Mutating a nanobody against an 8-oxo-dGTP diphosphatase

Our target is an 8-oxo-dGTP diphosphatase from Reinekea, the kind of enzyme that clears an oxidized nucleotide before it can enter DNA.

Here is the target sequence: MALPAYDVTAAVIERDNKVFCARRAAHKDLAGFWEFPGGKIEPSESFVGCLQRELKEELGIEAKVEKYLMTTTHQYPDKLIRLYVYRVAWLTGELTCSDHDETCWLPVARLRELKWAPADLPILDYLASDSRTTK

We start from this nanobody: QVQLVESGGGLVQAGGSLRLSCAASGSFLKIPMMGWYRQAPGKQREVVATSTDSGRAVYADSVKGRFTISRDNDKNTVDLQMNNLKPEDTADYYCRAVVLGENGDLDAYWGQGTQVTVSS

A model of the two together, with the target as the first chain:
Amino acid sequence: MALPAYDVTAAVIERDNKVFCARRAAHKDLAGFWEFPGGKIEPSESFVGCLQRELKEELGIEAKVEKYLMTTTHQYPDKLIRLYVYRVAWLTGELTCSDHDETCWLPVARLRELKWAPADLPILDYLASDSRTTK
Amino acid sequence: QVQLVESGGGLVQAGGSLRLSCAASGSFLKIPMMGWYRQAPGKQREVVATSTDSGRAVYADSVKGRFTISRDNDKNTVDLQMNNLKPEDTADYYCRAVVLGENGDLDAYWGQGTQVTVSS
């Protein structure tokens, strides 16, 4: 049995020392789990282009991908996810969620209060360790 | 422009061992992901093992305990030590890397593959 493997992008959107969080809607796999928004890379699509497209489609926003942050992998029973994470700036657009039923902004210290998709948990570790800015 | 060159494939008896190596060359900032895939005749290409540049490794269930992936970030190589080989491990083995280019963009690259044949 071949285990499918996917390259997936994710966005860390920061504003006022808080991070944007979105909860997967009832019609999605892992419904009710929180995630950093993004999606699977399509054939012939760039990683940055994928993330910009997914944010427009899922959230209705125009975004600028600023910097690659980190990569992590996670194995679910039916698939392997390779997650490529970027820092993203929200440029314009009113939030219109198609794939998420709740959103919030939380400081890094409070992210673990949410129930996160397992693949996204290493991102929380990364963000906590990236507190090289003092205080 | 990045090139991936595999080596180490060949014919081995069941129960034997092989070590595959893949070297990345070219212009880039770093390589967040390197890994090994395989494709047996008539089958879909499948992931065997992957490793991030921090050393986080993931293995397909069929190879856990028998195969070990390792990276040398100074040489930009990824190796796959394959022990206790079985006829079912017979396949073309491909190196894959996701590379952060000097422009700050990620791209995926594949090697040309190396054949592993495990005889019974």

The site lies mostly on the target's strands, which present the aromatic Tyr68, Tyr84 and Tyr86, the polar Thr71 to Thr73, and the charged Asp7 and Arg82. A helix adds Phe47 and Val48. Numbering runs sequentially along each chain and follows no antibody scheme.

All the structures and binding effects we will see are computed by a model, not measured. Each design is made from, and compared with, the best one so far, which we call the parent. Mutations are always in the nanobody.

1. We begin in CDR3 with valine 98 to leucine, and computed binding goes down sharply. Val98 rests against the target's Phe47 and Tyr84, whereas the mutant cannot be placed reliably on the target at all. Leucine is also hydrophobic, but it is longer and branches farther out, so the space beside those rings may be tight.

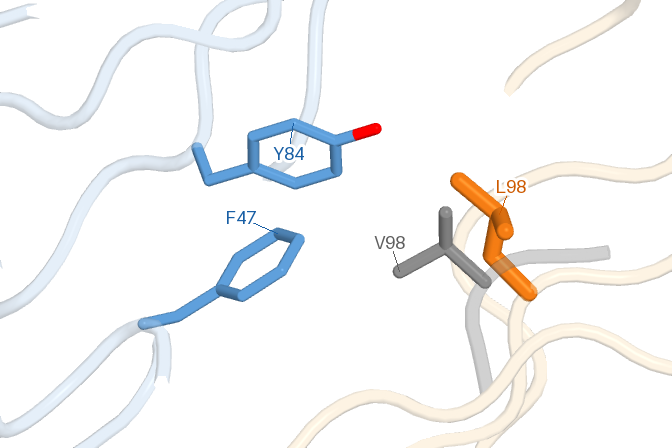
Valine 98 to leucine beside the target's Phe47 and Tyr84, with the old side chain in gray, the new one in orange and target residues in blue. These views use one predicted model apiece and draw its polar contacts as dashes; a bond that most other predictions lack is treated as absent in the text.

2. Aspartate 107 to alanine, also in CDR3, is expected to help a great deal. Both side chains only graze the target's Phe47, so the contacts don't explain the gain. Perhaps a negative charge is costly so near a hydrophobic patch, or alanine suits the loop's shape better. This design becomes the parent.

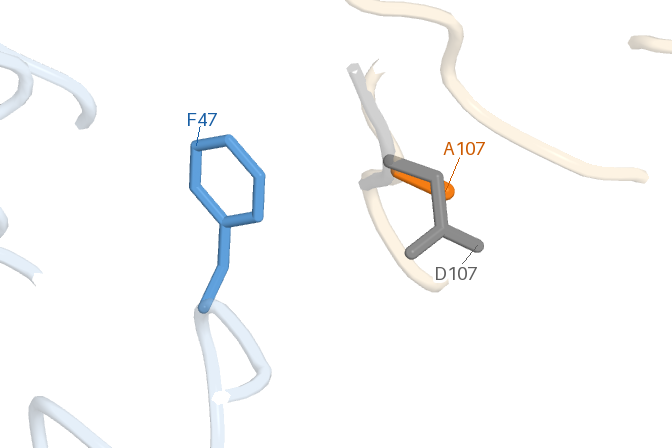
Aspartate 107 to alanine, shown with the target's Phe47.

3. Now we combine lysine 30 to alanine, in CDR1, with alanine 107 to isoleucine, and computed binding goes down. Lys30 lies against the target's Tyr68, while Ala30 has no lasting contact. Ile107, like the alanine, hardly reaches the target's Phe47. Losing lysine's long chain from the ring is a plausible cause, but we cannot separate the mutations. We keep neither.

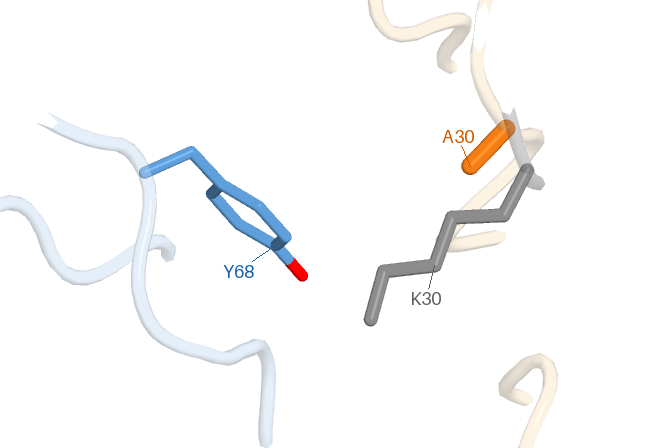
Lysine 30 to alanine, shown with the target's Tyr68.

4. Proline 32 to glutamine, together with valine 98 to tyrosine, is expected to hurt badly. In the parent, Pro32 of CDR1 sits against the target's Tyr68 and Thr71, and Val98 against its Phe47 and Tyr84. The mutant's placement is too uncertain to read contacts from. A looser CDR1 or crowding at position 98 could each be responsible.

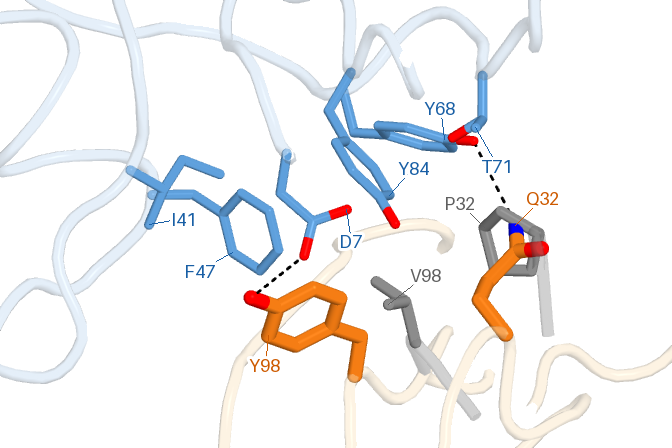
Valine 98 to tyrosine and proline 32 to glutamine, with target residues including Phe47, Tyr68, Thr71 and Tyr84.

5. With leucine 106 to glutamine, in CDR3, computed binding drops steeply. Leu106 nestles among the target's Phe47, Tyr68, Tyr84 and Tyr86, and without it the model finds no convincing complex. Glutamine is similar in size, but its polar amide is probably a poor substitute for a branched hydrocarbon among aromatic rings.

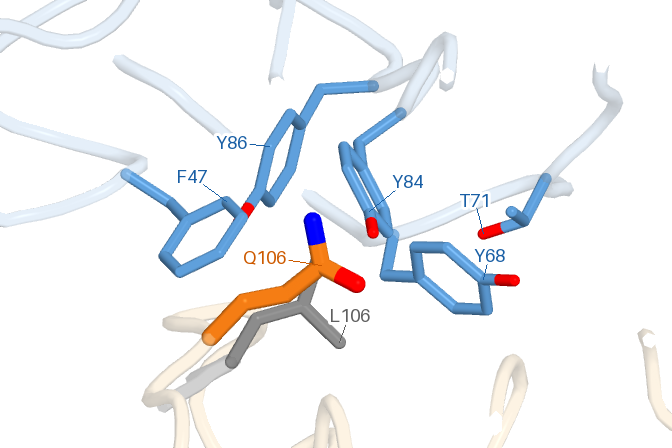
Leucine 106 to glutamine, laid onto the earlier design's pose, with the target's Phe47, Tyr68, Tyr84 and Tyr86.

6. Next come proline 32 to lysine and, in CDR3, glycine 104 to arginine, and computed binding goes far down. The parent's Pro32 meets the target's Tyr68 and Thr71, and its Gly104 just brushes that tyrosine. No dependable binding arrangement emerges for the mutant. Proline and glycine both have special effects on backbone shape, so either replacement might distort a loop.

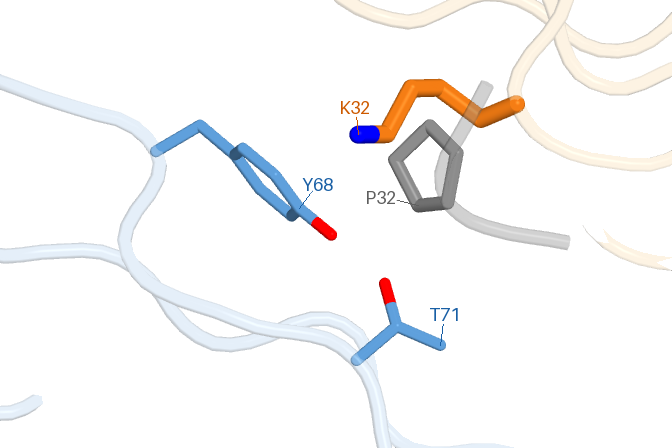
Proline 32 to lysine, shown with the target's Tyr68 and Thr71.

7. Leucine 106 to valine is expected to hurt severely. Where Leu106 reaches into the target's aromatic cluster, Val106 leaves us with no trustworthy complex. Valine is hydrophobic but shorter. Taken with the glutamine result, this suggests that the position needs both a nonpolar side chain and leucine's reach.

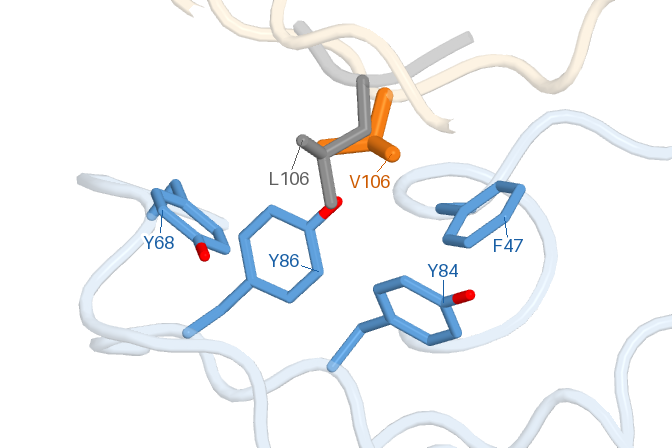
Leucine 106 to valine among the target's Phe47, Tyr68, Tyr84 and Tyr86.

8. We pair arginine 56 to asparagine, in CDR2, with valine 98 to phenylalanine, and computed binding falls a long way. The parent's Arg56 only skims the target's Thr72, Thr73 and Pro122, while Val98 is seated against its Phe47 and Tyr84. The mutant's position is uncertain. Crowding at 98 would fit the earlier designs, though asparagine may contribute too.

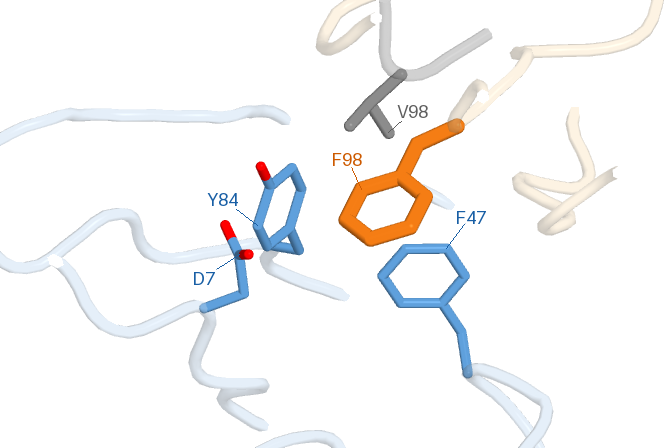
Valine 98 to phenylalanine, shown with the target's Asp7, Phe47 and Tyr84.

9. Arginine 56 to glycine, on its own, is expected to hurt. Arginine's light touch on the target's Thr72, Thr73 and Pro122 disappears, although the nanobody's Val58 picks up a contact with Thr73. Even a marginal side chain may be worth something here, or glycine may make CDR2 too flexible. The parent stays.

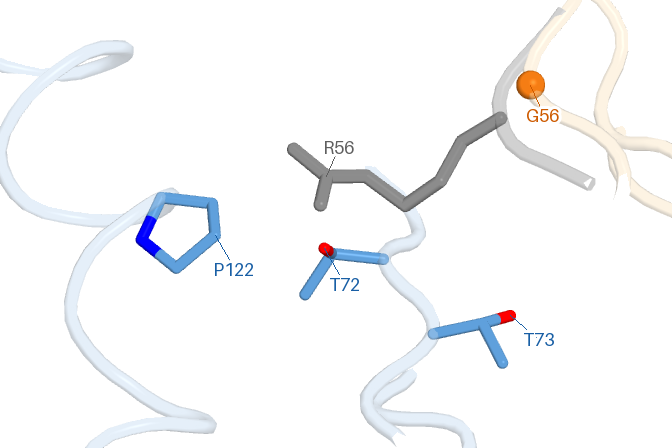
Arginine 56 to glycine, shown with the target's Thr72, Thr73 and Pro122.

10. For arginine 96 to lysine, in CDR3, computed binding goes down heavily. Arg96 forms a salt bridge with the target's Asp7, close to the like charge of the target's Arg82. Lys96 keeps the bridge and avoids that close approach, so the contacts alone don't account for the loss. Arginine's flat guanidinium group, with more hydrogen-bond donors, may fit in a way lysine cannot.

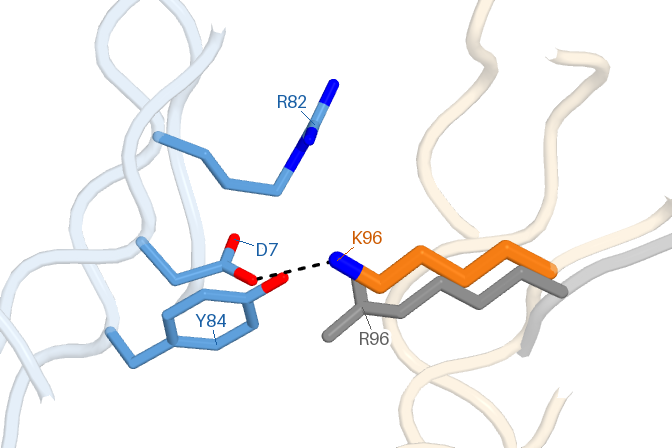
Arginine 96 to lysine, shown with the target's Asp7, Arg82 and Tyr84.

11. Tyrosine 59 to serine, in CDR2, along with valine 98 to isoleucine, is expected to hurt greatly. Yet the contacts change little. Ser59 grazes the target's Gln75 as the tyrosine does, Ile98 still meets the target's Phe47 and Tyr84, and the nanobody's Val58 gains the target's Thr73. One extra carbon at 98 may be too much, or Tyr59 may support the nanobody's own structure.

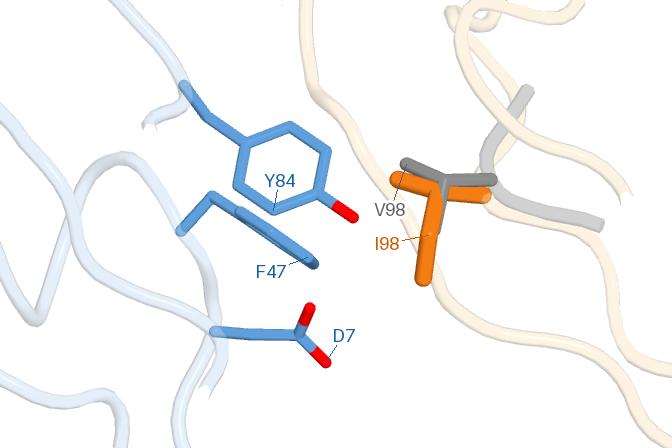
Valine 98 to isoleucine, shown with the target's Asp7, Phe47 and Tyr84.

12. In CDR1 we make lysine 30 to phenylalanine and proline 32 to glutamine, and computed binding goes down by a wide margin. Both original residues lean on the target's Tyr68, and Pro32 also on its Thr71. Phenylalanine could in principle stack with tyrosine, but the model offers no reliable complex in which to check. With proline also gone, we cannot judge Phe30 separately.

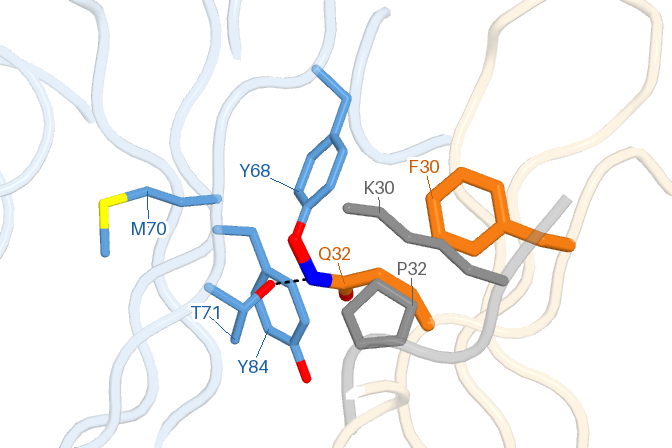
Proline 32 to glutamine and lysine 30 to phenylalanine, with the target's Tyr68, Met70, Thr71 and Tyr84.

13. Proline 32 to tyrosine, alone, is expected to hurt a lot. Proline's fit against the target's Tyr68 and Thr71 gives way to a complex the model cannot settle on. This isolates the position and agrees with the glutamine and lysine designs. The likely lesson is that a compact, rigid ring both fits here and holds CDR1 in shape.

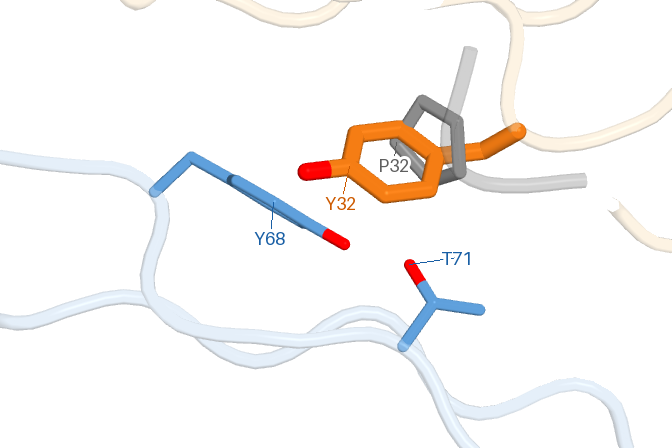
Proline 32 to tyrosine, shown with the target's Tyr68 and Thr71.

14. Valine 58 to leucine, in CDR2, leaves computed binding about where it is. Val58 touches the target's Leu80, while Leu58 touches its Thr73 and His74 instead. One set of contacts seems to stand in for the other, suggesting some room here. With nothing gained, we keep valine.

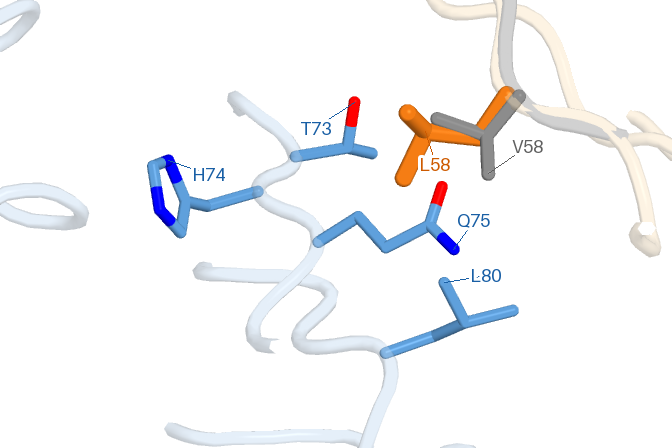
Valine 58 to leucine, shown with the target's Thr73, His74, Gln75 and Leu80.

15. We combine methionine 33 to leucine, in CDR1, with arginine 56 to glutamate, and computed binding goes up. Met33 contacts the target's Thr73 and Arg82, and Leu33 retains only Arg82. Where Arg56 merely skims the surface, Glu56 lies against the target's Thr72 and hydrogen-bonds to Thr72 and Thr73, including the backbone of Thr73. A carboxylate suits hydroxyl and amide donors, so these bonds may explain the gain, but neither mutation is tested alone. Both go into the new parent.

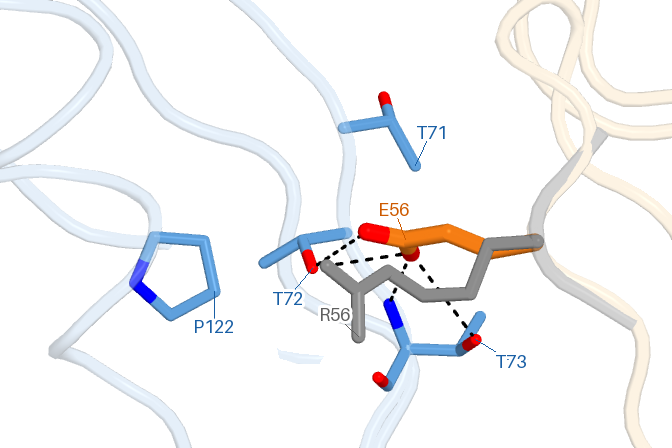
Arginine 56 to glutamate, shown with the target's Thr71, Thr72, Thr73 and Pro122.

16. Valine 99 to alanine, in CDR3, is expected to make little difference. Neither side chain keeps a contact with the target, so there is presumably little to lose, even right beside the nanobody's Val98. The parent is unchanged.

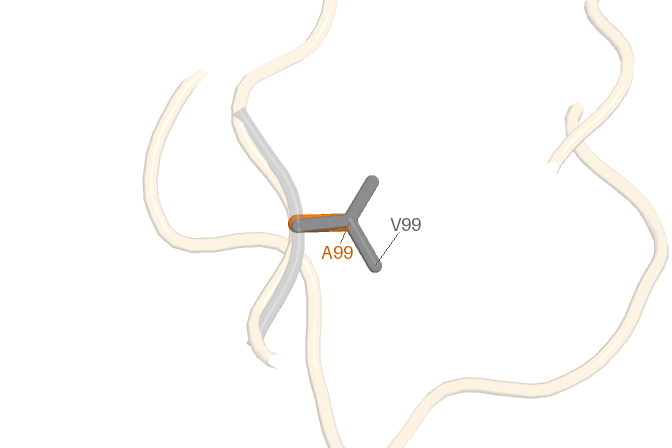
Valine 99 to alanine, with no target residue close enough to be drawn.

17. With aspartate 105 to tyrosine, in CDR3, computed binding goes down. Asp105 hardly touches the target's Val48, whereas Tyr105 rests against it. The nanobody's Leu33 also gains the target's Tyr84, and its Leu106 gains a backbone hydrogen bond to the target's Tyr86. These added contacts don't explain a loss, and they remind us that more contact need not mean better predicted binding. We keep aspartate.

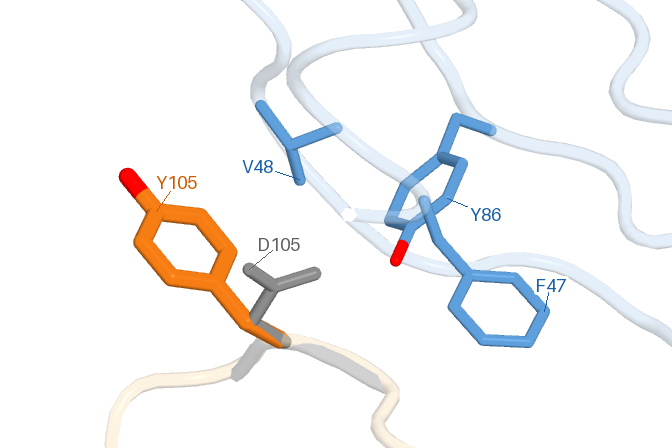
Aspartate 105 to tyrosine, shown with the target's Phe47, Val48 and Tyr86.

The best overall is design 15, which carries aspartate 107 to alanine, methionine 33 to leucine and arginine 56 to glutamate. Its predicted binding is far better than the starting nanobody's, and the model is confident of its interface.

Here is its sequence: QVQLVESGGGLVQAGGSLRLSCAASGSFLKIPLMGWYRQAPGKQREVVATSTDSGEAVYADSVKGRFTISRDNDKNTVDLQMNNLKPEDTADYYCRAVVLGENGDLAAYWGQGTQVTVSS

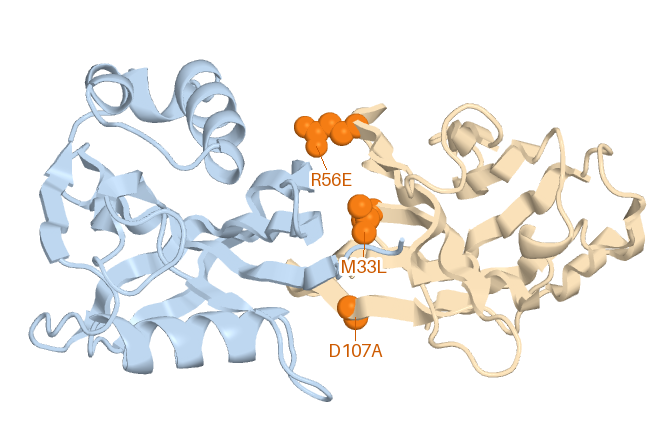
The whole final complex, with the target in pale blue, the nanobody in pale orange and side chains that differ from the start as orange spheres.

So what does this target want from a binder? The predictions favor a closely fitted nonpolar core against its aromatic residues. That means leucine at nanobody position 106 among the target's Phe47, Tyr68, Tyr84 and Tyr86, a compact valine at 98 against its Phe47 and Tyr84, and proline at 32 against its Tyr68. The nanobody's Lys30 and Leu100 also rest on that tyrosine, though neither is tested alone.

Around this core, the predictions favor arginine at 96 facing the target's Asp7, and alanine over aspartate at 107. They also favor glutamate at 56, hydrogen-bonded to the target's Thr72 and Thr73, in combination with leucine at 33. Positions 58 and 99 tolerate the modest changes tried.

The changes to avoid, on these predictions, are a larger residue at 98, a shorter or polar one at 106, loss of proline at 32, lysine at 96, glycine at 56 and tyrosine at 105. At the heart of this site, shape appears to matter as much as chemical class.